The target is a DUF5348 domain-containing protein from Candidatus Hakubella thermalkaliphila, and the sequence below may be only one domain of it. "DUF" marks a domain of unknown function.

Target sequence: MMREGVLRYDADLDRWCYDEGDARESLYCGEVIAVRITDHFLWGRVEMDRRRDWYCIFRGKNETVVTLRKGNWYPARMKD

The site lies across strand residues E4, G5, V6, R8, D19, R36, Y74, P75 and R77, and loop residues E20, G21, I37, T38, F41, R69, G71, N72 and W73. It is a mixed surface: V6, W73, Y74, P75 and F41 offer nonpolar or aromatic contact, while E4, D19 and E20 carry negative charge and R36, R69 and R77 positive charge.

The binder is a nanobody, a single antibody domain that meets its target mainly through three loops, CDR1 to CDR3. Residues are numbered sequentially along each chain.

Starting sequence of the binder: EVQLVESGGGLVQAGGSLRLSCVASGIISSNQVMAWYRQPPGNERDWVATIFKSRTYYADSVKGRFTVSRDNAKNTLYLQMNSLEPEDTATYYCWDQFRDIWGQGTLVTVSS

Modelled complex:
Amino acid sequence: MMREGVLRYDADLDRWCYDEGDARESLYCGEVIAVRITDHFLWGRVEMDRRRDWYCIFRGKNETVVTLRKGNWYPARMKD
Amino acid sequence: EVQLVESGGGLVQAGGSLRLSCVASGIISSNQVMAWYRQPPGNERDWVATIFKSRTYYADSVKGRFTVSRDNAKNTLYLQMNSLEPEDTATYYCWDQFRDIWGQGTLVTVSS
């Protein structure tokens, strides 16, 4: 079953969260999520580096890495 | 090319209400993220509220007092502000994330 929400940065927690409005879940490295960066959803996983920068690493022949920008709200989907 | 114009700001006594409008010169849709931010005098711009489709999100400091809404037919984003406090004094900005554009702001002053 597919849930829909947003992937956003929570400054109070200093963590990225999956937020459905009535429920918010902190994300951990390796969690699988679909994210819309521009115009369609792509499946990937979230990861954090030693500087606490977060990335989404999308599946594919060559894994595409996109840095999550703290000011951006990304439409997102997760499986139950 | 697309511009956002905020209006509805002004001077209001504590406990009062204001409704801010943000009119876009282009088409907006429910599939776009839009938000309100505010910048208190001498401080950084703070997030206030976000809308995406039917979902609304609020900073803890305004939850229960402010309501964000959108009328896509009129290309307008609204912020209803109730139970205003002096700490709500700020310039309020509308943000269209898809286009990464901001309005020029509308000043809200809440007097005690």
């Amino acid at each position: 079953m597919m849930r829909e929400g947003v992937l956003r940065y929570d400054a109070d927690l200093d963590r990225w969260c999956y937020d459905e409005g009535d429920a918010r879940e902190s994300l951990y490295c390796g969690e699988v999520i679909a994210v819309r960066i521009t115009d369609h959803f792509l499946w990937g996983r979230v990861e954090m580096d030693r500087r606490r920068d977060w990335y989404c690493i999308f599946r594919g022949k060559n894994e595409t890495v996109v840095t999550l920008r703290k000011g951006n709200w990304y439409p997102a989907r997760m499986k139950d | 090319e697309v511009q956002l114009v905020e209006s509805g700001g002004g001077l209001v006594q504590a406990g009062g209400s204001l409704r801010l409008s943000c009119v876009a010169s282009g088409i907006i849709s429910s599939n776009q993220v839009m938000a309100w931010y505010r910048q208190p005098p001498g401080n950084e711009r703070d997030w206030v509220a976000t809308i995406f489709k039917s979902r609304t999100y609020y900073a803890d400091s305004v939850k229960g007092r402010f309501t964000v809404s959108r009328d896509n037919a009129k290309n307008t984003l609204y912020l209803q502000m109730n139970s205003l406090e002096p700490e709500d004094t700020a310039t309020y900005y509308c943000w269209d994330q898809f286009r990464d554009i901001w309005g020029q702001g509308t000043l809200v002053t809440v007097s005690s």

In the starting model, CDR1 contributes N31, which hydrogen-bonds to the target's R36, and V33, which rests on W73 and P75. CDR2 supplies most of the rest. T50 touches W73, F52 covers V6 and P75, K53 forms a salt bridge with E4, R55 hydrogen-bonds to the backbone of E4 and E20, and Y57 lies over V6, D19, G21 and W73. From CDR3, Q97 reaches N72 and W73. W47, in the framework, also meets W73, while D60 sits near the target's D12, a pairing of like charges.

Structures and outcomes alike are computed: each verdict on binding derives from interface scores on predicted models, not from an experiment. Each step mutates the best sequence so far, called the parent sequence.

### Step 1: T50→L

The mutation T50→L replaces a small polar residue in CDR2 with a larger, nonpolar one. Predicted binding is reduced, and the parent sequence stays as it is. In the parent model T50 sits against the target's W73; L50 has no reliably modelled position. The extra bulk probably crowds the contact with W73.

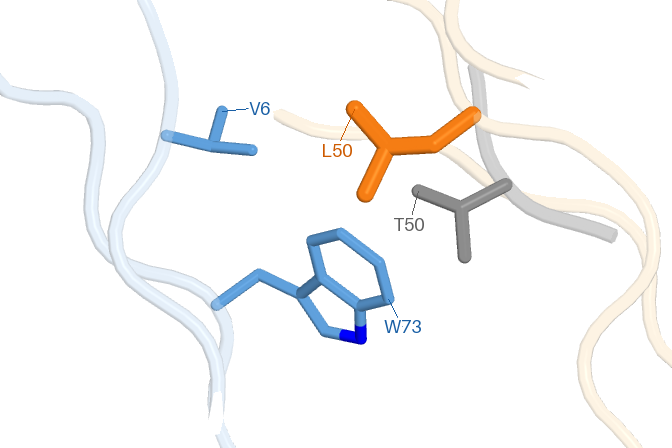
Close-up of T50→L with target residues V6 and W73; the old side chain is gray, the new one orange and the target blue. Each close-up shows one of several predicted models, with close polar atoms joined by dashes; the text follows the consensus of the predictions, so the two can differ.

### Step 2: N31→D / Y57→H

This step pairs N31→D in CDR1 with Y57→H in CDR2. The double mutant is a poorer predicted binder, so neither mutation is kept. N31 hydrogen-bonds to R36 through both backbone and side chain, while Y57 covers V6, D19, G21 and W73 and bonds to the backbone of D19. Neither replacement is placed with confidence. Histidine is smaller and more polar than tyrosine, which may weaken the nonpolar contact, but the pair leaves the blame undivided.

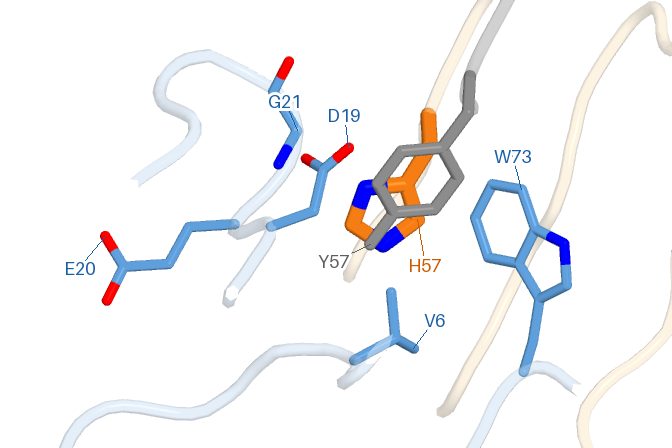
Close-up of Y57→H with target residues V6, D19, E20, G21 and W73.

### Step 3: V33→I / F52→Y

Here V33→I lengthens a nonpolar side chain in CDR1, and F52→Y adds a hydroxyl to an aromatic ring in CDR2. Predicted binding is improved, and both mutations enter the parent sequence. I33 keeps V33's contacts with W73 and P75. Y52 still covers V6 and P75 and gains a hydrogen bond to E4. That added polar contact is a plausible source of the gain, though the two mutations are not separated.

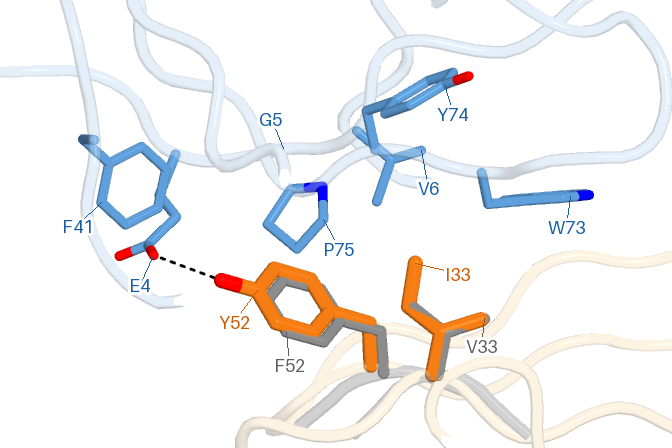
Close-up of V33→I and F52→Y with target residues E4, G5, V6, F41, W73, Y74 and P75.

### Step 4: Y52→S

The mutation Y52→S, made alone, cuts the new CDR2 tyrosine down to a very small polar side chain. The result is expected to be a far weaker binder, and Y52 stays. In the parent model Y52 hydrogen-bonds to E4 and lies against V6 and P75, whereas S52 has no dependable placement. Serine has no ring to cover those nonpolar residues, which likely accounts for much of the loss.

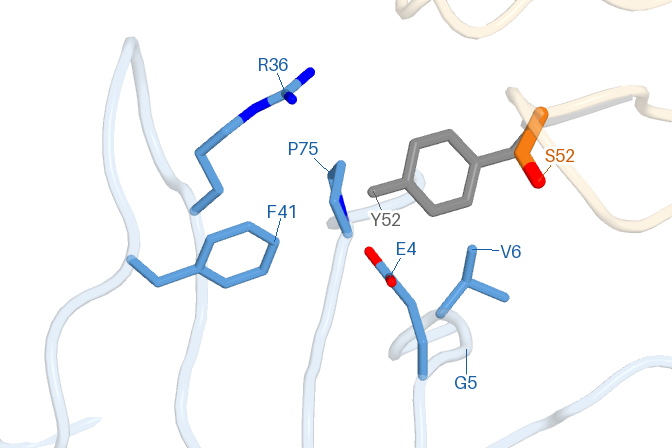
Close-up of Y52→S, laid onto the earlier pose, with target residues E4, G5, V6, R36, F41 and P75.

### Step 5: Y52→S / Y57→I

Y52→S returns, now joined by Y57→I, so that both CDR2 aromatics are replaced. Predicted binding is greatly reduced, and the parent sequence is unchanged. Besides the contacts of Y52, the mutant puts at risk those of Y57, which by now spans V6, D19, E20, G21 and W73 and bonds to the backbone of D19. Neither new side chain is modelled with confidence. Since Y52→S is already very costly alone, the part played by I57 remains unclear.

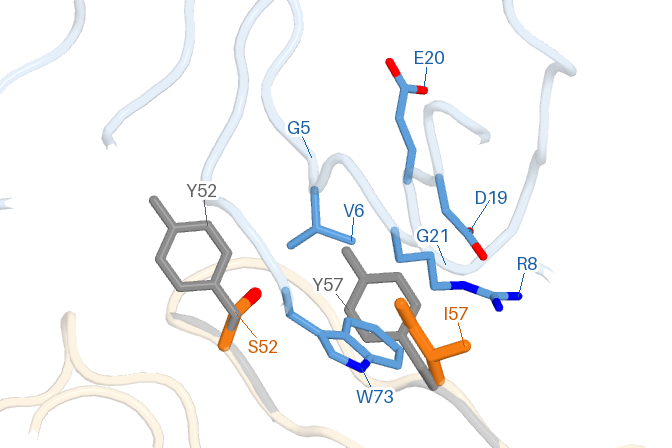
Close-up of Y52→S and Y57→I, laid onto the earlier pose, with target residues G5, V6, R8, D19, E20, G21 and W73.

### Step 6: Y52→I / Y57→R

The same two positions now receive Y52→I, nonpolar but without a ring, and Y57→R, long and positively charged. This double mutant is a much poorer predicted binder and is set aside. R57 could in principle attract the nearby acids D19 and E20, yet no trustworthy contact is modelled for it, or for I52. A likely reading is that charge does not replace the aromatic cover lost from V6 and W73, though the two effects cannot be divided.

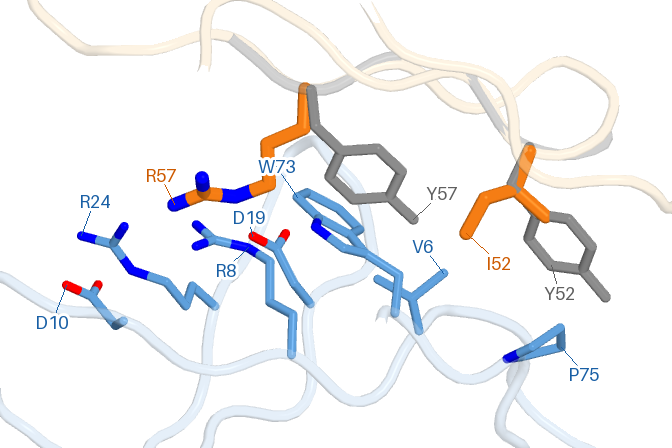
Close-up of Y52→I and Y57→R, laid onto the earlier pose, with target residues V6, R8, D10, D19, R24, W73 and P75.

### Step 7: S54→T / R55→K

Two conservative mutations in CDR2, S54→T and R55→K, are tested together. Predicted binding is essentially unchanged, and the parent sequence is retained. Position 54 has no steady contact with the target before or after. K55 keeps the hydrogen bond to the backbone of E20 and its packing there, but loses R55's bond to the backbone of E4. The preserved positive charge beside E20 may help to explain the small effect.

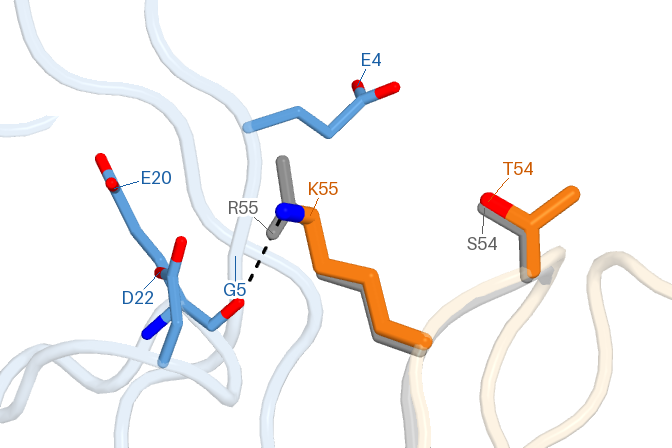
Close-up of S54→T and R55→K with target residues E4, G5, E20 and D22.

### Step 8: Y57→F / Q97→S

Y57→F removes a hydroxyl from CDR2, and Q97→S shortens a polar side chain in CDR3. The double mutant is a better predicted binder and becomes the parent sequence. F57 keeps the whole packing surface of Y57, on V6, D19, E20, G21 and W73, but gives up the hydrogen bond to the backbone of D19. S97 retains only a marginal contact with W73, where Q97 had also reached N72. Elsewhere, Y52 now packs on E4 and G5, and W95 on N72. The nonpolar ring may suit this patch better than a hydroxylated one, but S97 could equally contribute.

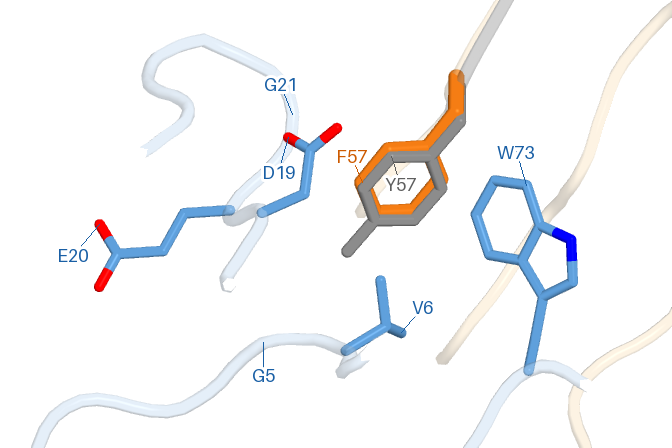
Close-up of Y57→F with target residues G5, V6, D19, E20, G21 and W73.

### Step 9: I33→L / S97→R

This step combines I33→L in CDR1 with S97→R in CDR3. Predicted binding falls sharply, and both mutations are dropped. In the parent model I33 now touches V6, W73, Y74 and P75, while S97 scarcely meets W73. Neither L33 nor R97 is confidently placed. Leucine matches isoleucine in size but branches differently, so it may fit less well; the bulky charge of R97 is an equally possible cause.

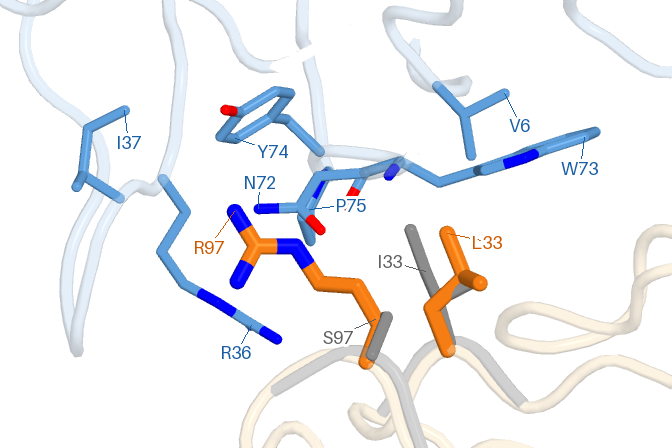
Close-up of I33→L and S97→R, laid onto the earlier pose, with target residues V6, R36, I37, N72, W73, Y74 and P75.

### Step 10: Y52→T / F57→I

Y52→T and F57→I replace both CDR2 aromatics with smaller, ringless side chains. The mutant is expected to be a far weaker binder, and the parent sequence stands. Y52 contributes its hydrogen bond to E4 and packing on E4, G5, V6 and P75; F57 covers V6, D19, E20, G21 and W73. No confident contacts replace these. The loss of aromatic surface is the simplest explanation, shared between the two positions.

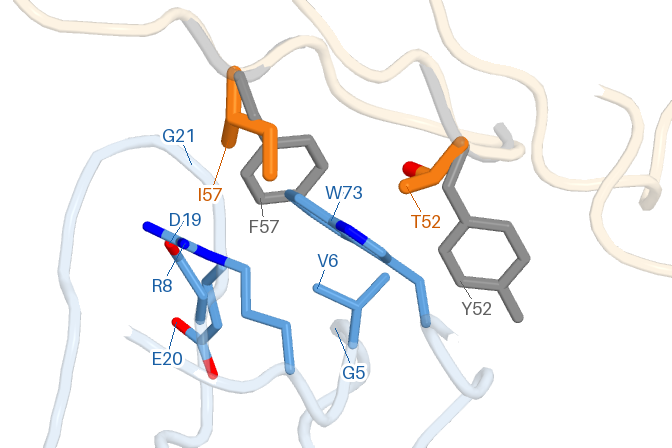
Close-up of Y52→T and F57→I, laid onto the earlier pose, with target residues G5, V6, R8, D19, E20, G21 and W73.

### Step 11: I33→L / R55→V

I33→L appears again, this time with R55→V in CDR2. Predicted binding is again greatly reduced, and neither mutation is carried forward. R55 hydrogen-bonds to the backbone of E4 and E20, which the nonpolar side chain of valine cannot do, and I33 makes its four contacts on V6, W73, Y74 and P75. Both replacements lack a reliable position. L33 is common to this loss and that of step 9, which makes it suspect without proving it responsible.

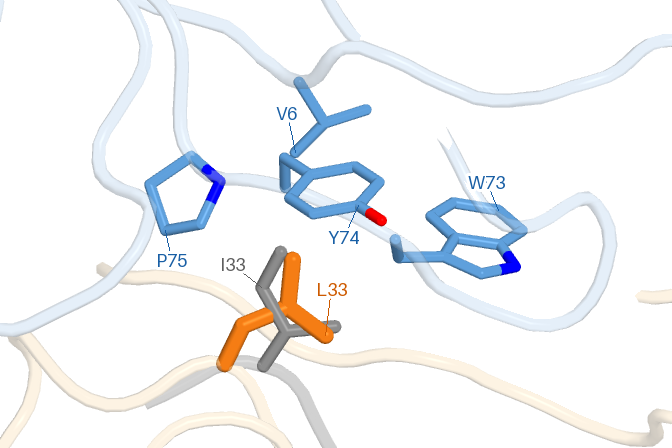
Close-up of I33→L with target residues V6, W73, Y74 and P75.

### Step 12: N31→D / Y52→I

N31→D in CDR1 is combined with Y52→I in CDR2. The pair gives a much poorer predicted binder, and the parent sequence is kept. N31 offers a backbone hydrogen bond to R36, and Y52 its bond to E4 with packing on E4, G5, V6 and P75. Neither new residue has a confident pose. Isoleucine lacks both ring and hydroxyl, a probable handicap; any attraction between D31 and R36 evidently does not make up for the combined change.

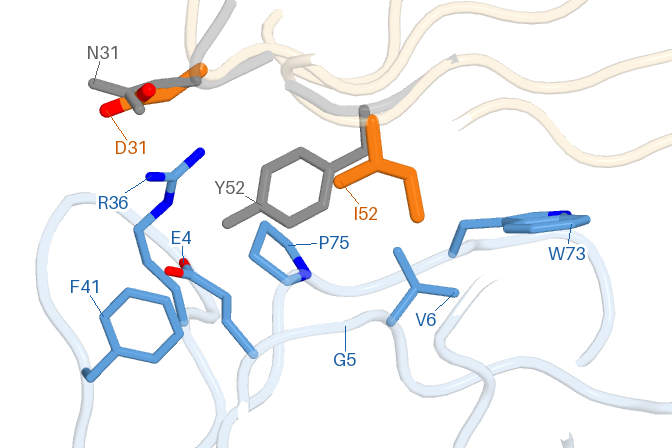
Close-up of N31→D and Y52→I, laid onto the earlier pose, with target residues E4, G5, V6, R36, F41, W73 and P75.

### Step 13: I33→F / T50→V

I33→F puts a large ring in CDR1, while T50→V exchanges a hydroxyl for a methyl group in CDR2. Predicted binding drops steeply, and both positions revert. I33 and T50 both touch W73, and I33 also reaches V6, Y74 and P75; the model places neither replacement securely. Phenylalanine may simply be too bulky here, although V50 cannot be excluded as a contributor.

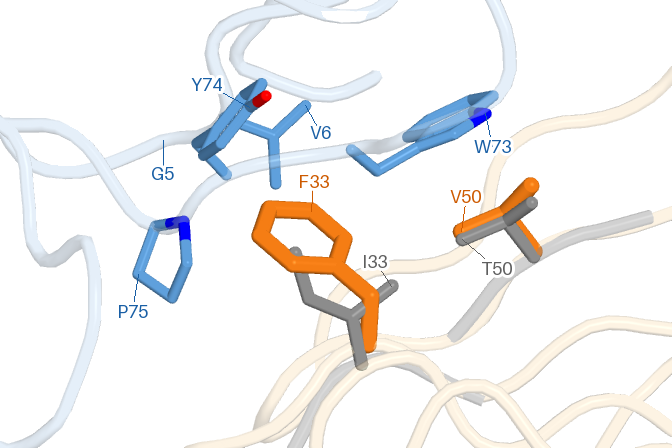
Close-up of I33→F and T50→V, laid onto the earlier pose, with target residues G5, V6, W73, Y74 and P75.

### Step 14: F57→Y / F98→Y

Two hydroxyls are added: F57→Y restores the earlier CDR2 residue, and F98→Y alters CDR3. The mutant is a far poorer predicted binder, so both phenylalanines remain. Y57 regains its hydrogen bond to the backbone of D19 and loses only its packing on E20, while position 98 rests on T38 in both models. These modest differences do not explain so large a drop.

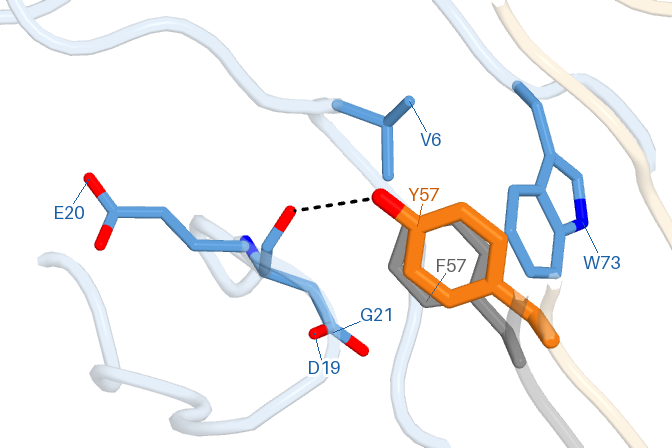
Close-up of F57→Y with target residues V6, D19, E20, G21 and W73.

### Step 15: N31→Y / R55→I

N31→Y brings an aromatic residue into CDR1, and R55→I replaces a charged CDR2 side chain with a nonpolar one. Predicted binding is improved, and both mutations join the parent sequence. Y31 packs on R36 and F41 and hydrogen-bonds to R77, where N31 had only a backbone bond to R36. I55 touches E4 but forfeits R55's bonds to the backbone of E4 and E20. The new aromatic contacts of Y31 probably outweigh that loss, though the mutations are not tested separately.

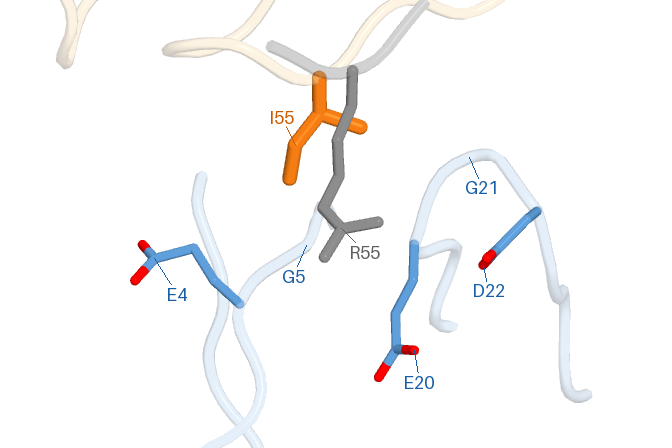
Close-up of R55→I with target residues E4, G5, E20, G21 and D22.

### Step 16: Q32→N

The single mutation Q32→N shortens a CDR1 side chain while keeping its amide. It yields a better predicted binder and is carried forward. Neither Q32 nor N32 has a steady contact with the target, so the contacts offer no explanation for the gain.

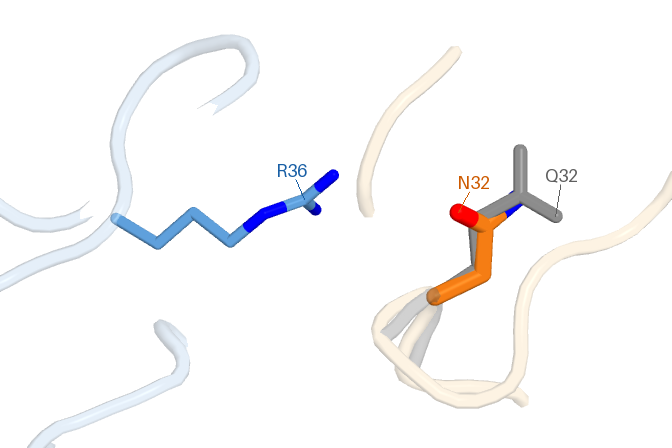
Close-up of Q32→N with target residue R36.

### Step 17: Y31→D / I33→V

Y31→D and I33→V alter two CDR1 positions at once. Predicted binding is reduced, and the parent sequence is left intact. Y31's packing on R36 and F41 gives way to a backbone hydrogen bond from D31 to R36. V33 holds W73 and P75 but loses V6 and Y74. The smaller side chains cover less of the target, a likely shared cause.

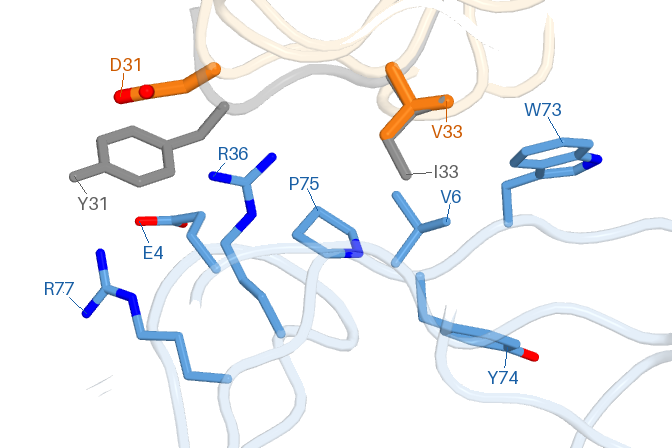
Close-up of Y31→D and I33→V with target residues E4, V6, R36, W73, Y74, P75 and R77.

### The best sequence

The best sequence is the one reached at step 16. It differs from the start by N31→Y, Q32→N, V33→I, F52→Y, R55→I, Y57→F and Q97→S, and is a far better predicted binder, with a moderately confident modelled interface.

Best sequence of the binder: EVQLVESGGGLVQAGGSLRLSCVASGIISSYNIMAWYRQPPGNERDWVATIYKSITFYADSVKGRFTVSRDNAKNTLYLQMNSLEPEDTATYYCWDSFRDIWGQGTLVTVSS

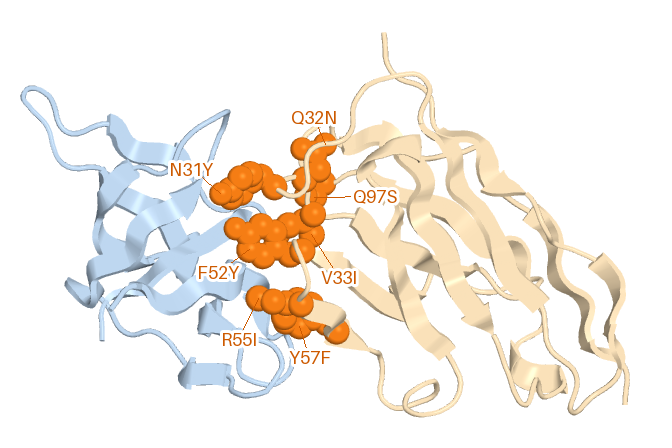
The whole final complex, with the target pale blue, the binder pale orange and the side chains that differ from the start shown as orange spheres.

### What this target wants from a binder

The predictions favor a nonpolar and aromatic surface centred on the target's V6, W73 and P75, with polar contacts at its edge. Position 52 gives the firmest lesson: tyrosine covers V6 and P75 and bonds to E4, and serine alone is very costly. Isoleucine and threonine also accompany large losses, but only in pairs. Position 57 appears to want an aromatic ring, with phenylalanine favored over tyrosine, though every test there includes a second mutation.

At position 33, isoleucine is favored; leucine, phenylalanine and valine all appear in weaker predicted pairs. Position 50 is best left as threonine, since leucine alone reduces predicted binding. Tyrosine at 31 looks useful against R36 and F41, whereas aspartate appears only in losing combinations. Position 55 is more tolerant: arginine, lysine and isoleucine all occur in acceptable predicted sequences, and valine's poor showing is tied to L33. A small residue at 97 seems sufficient, and asparagine at 32 helps for reasons the contacts do not show.

K53, W47, W95 and D100 are never varied. In the final model they meet E4, W73, N72 with W73, and R69 respectively, so keeping them is prudent rather than proven. What the predictions most clearly advise against is stripping the aromatic ring from position 52 or enlarging position 50.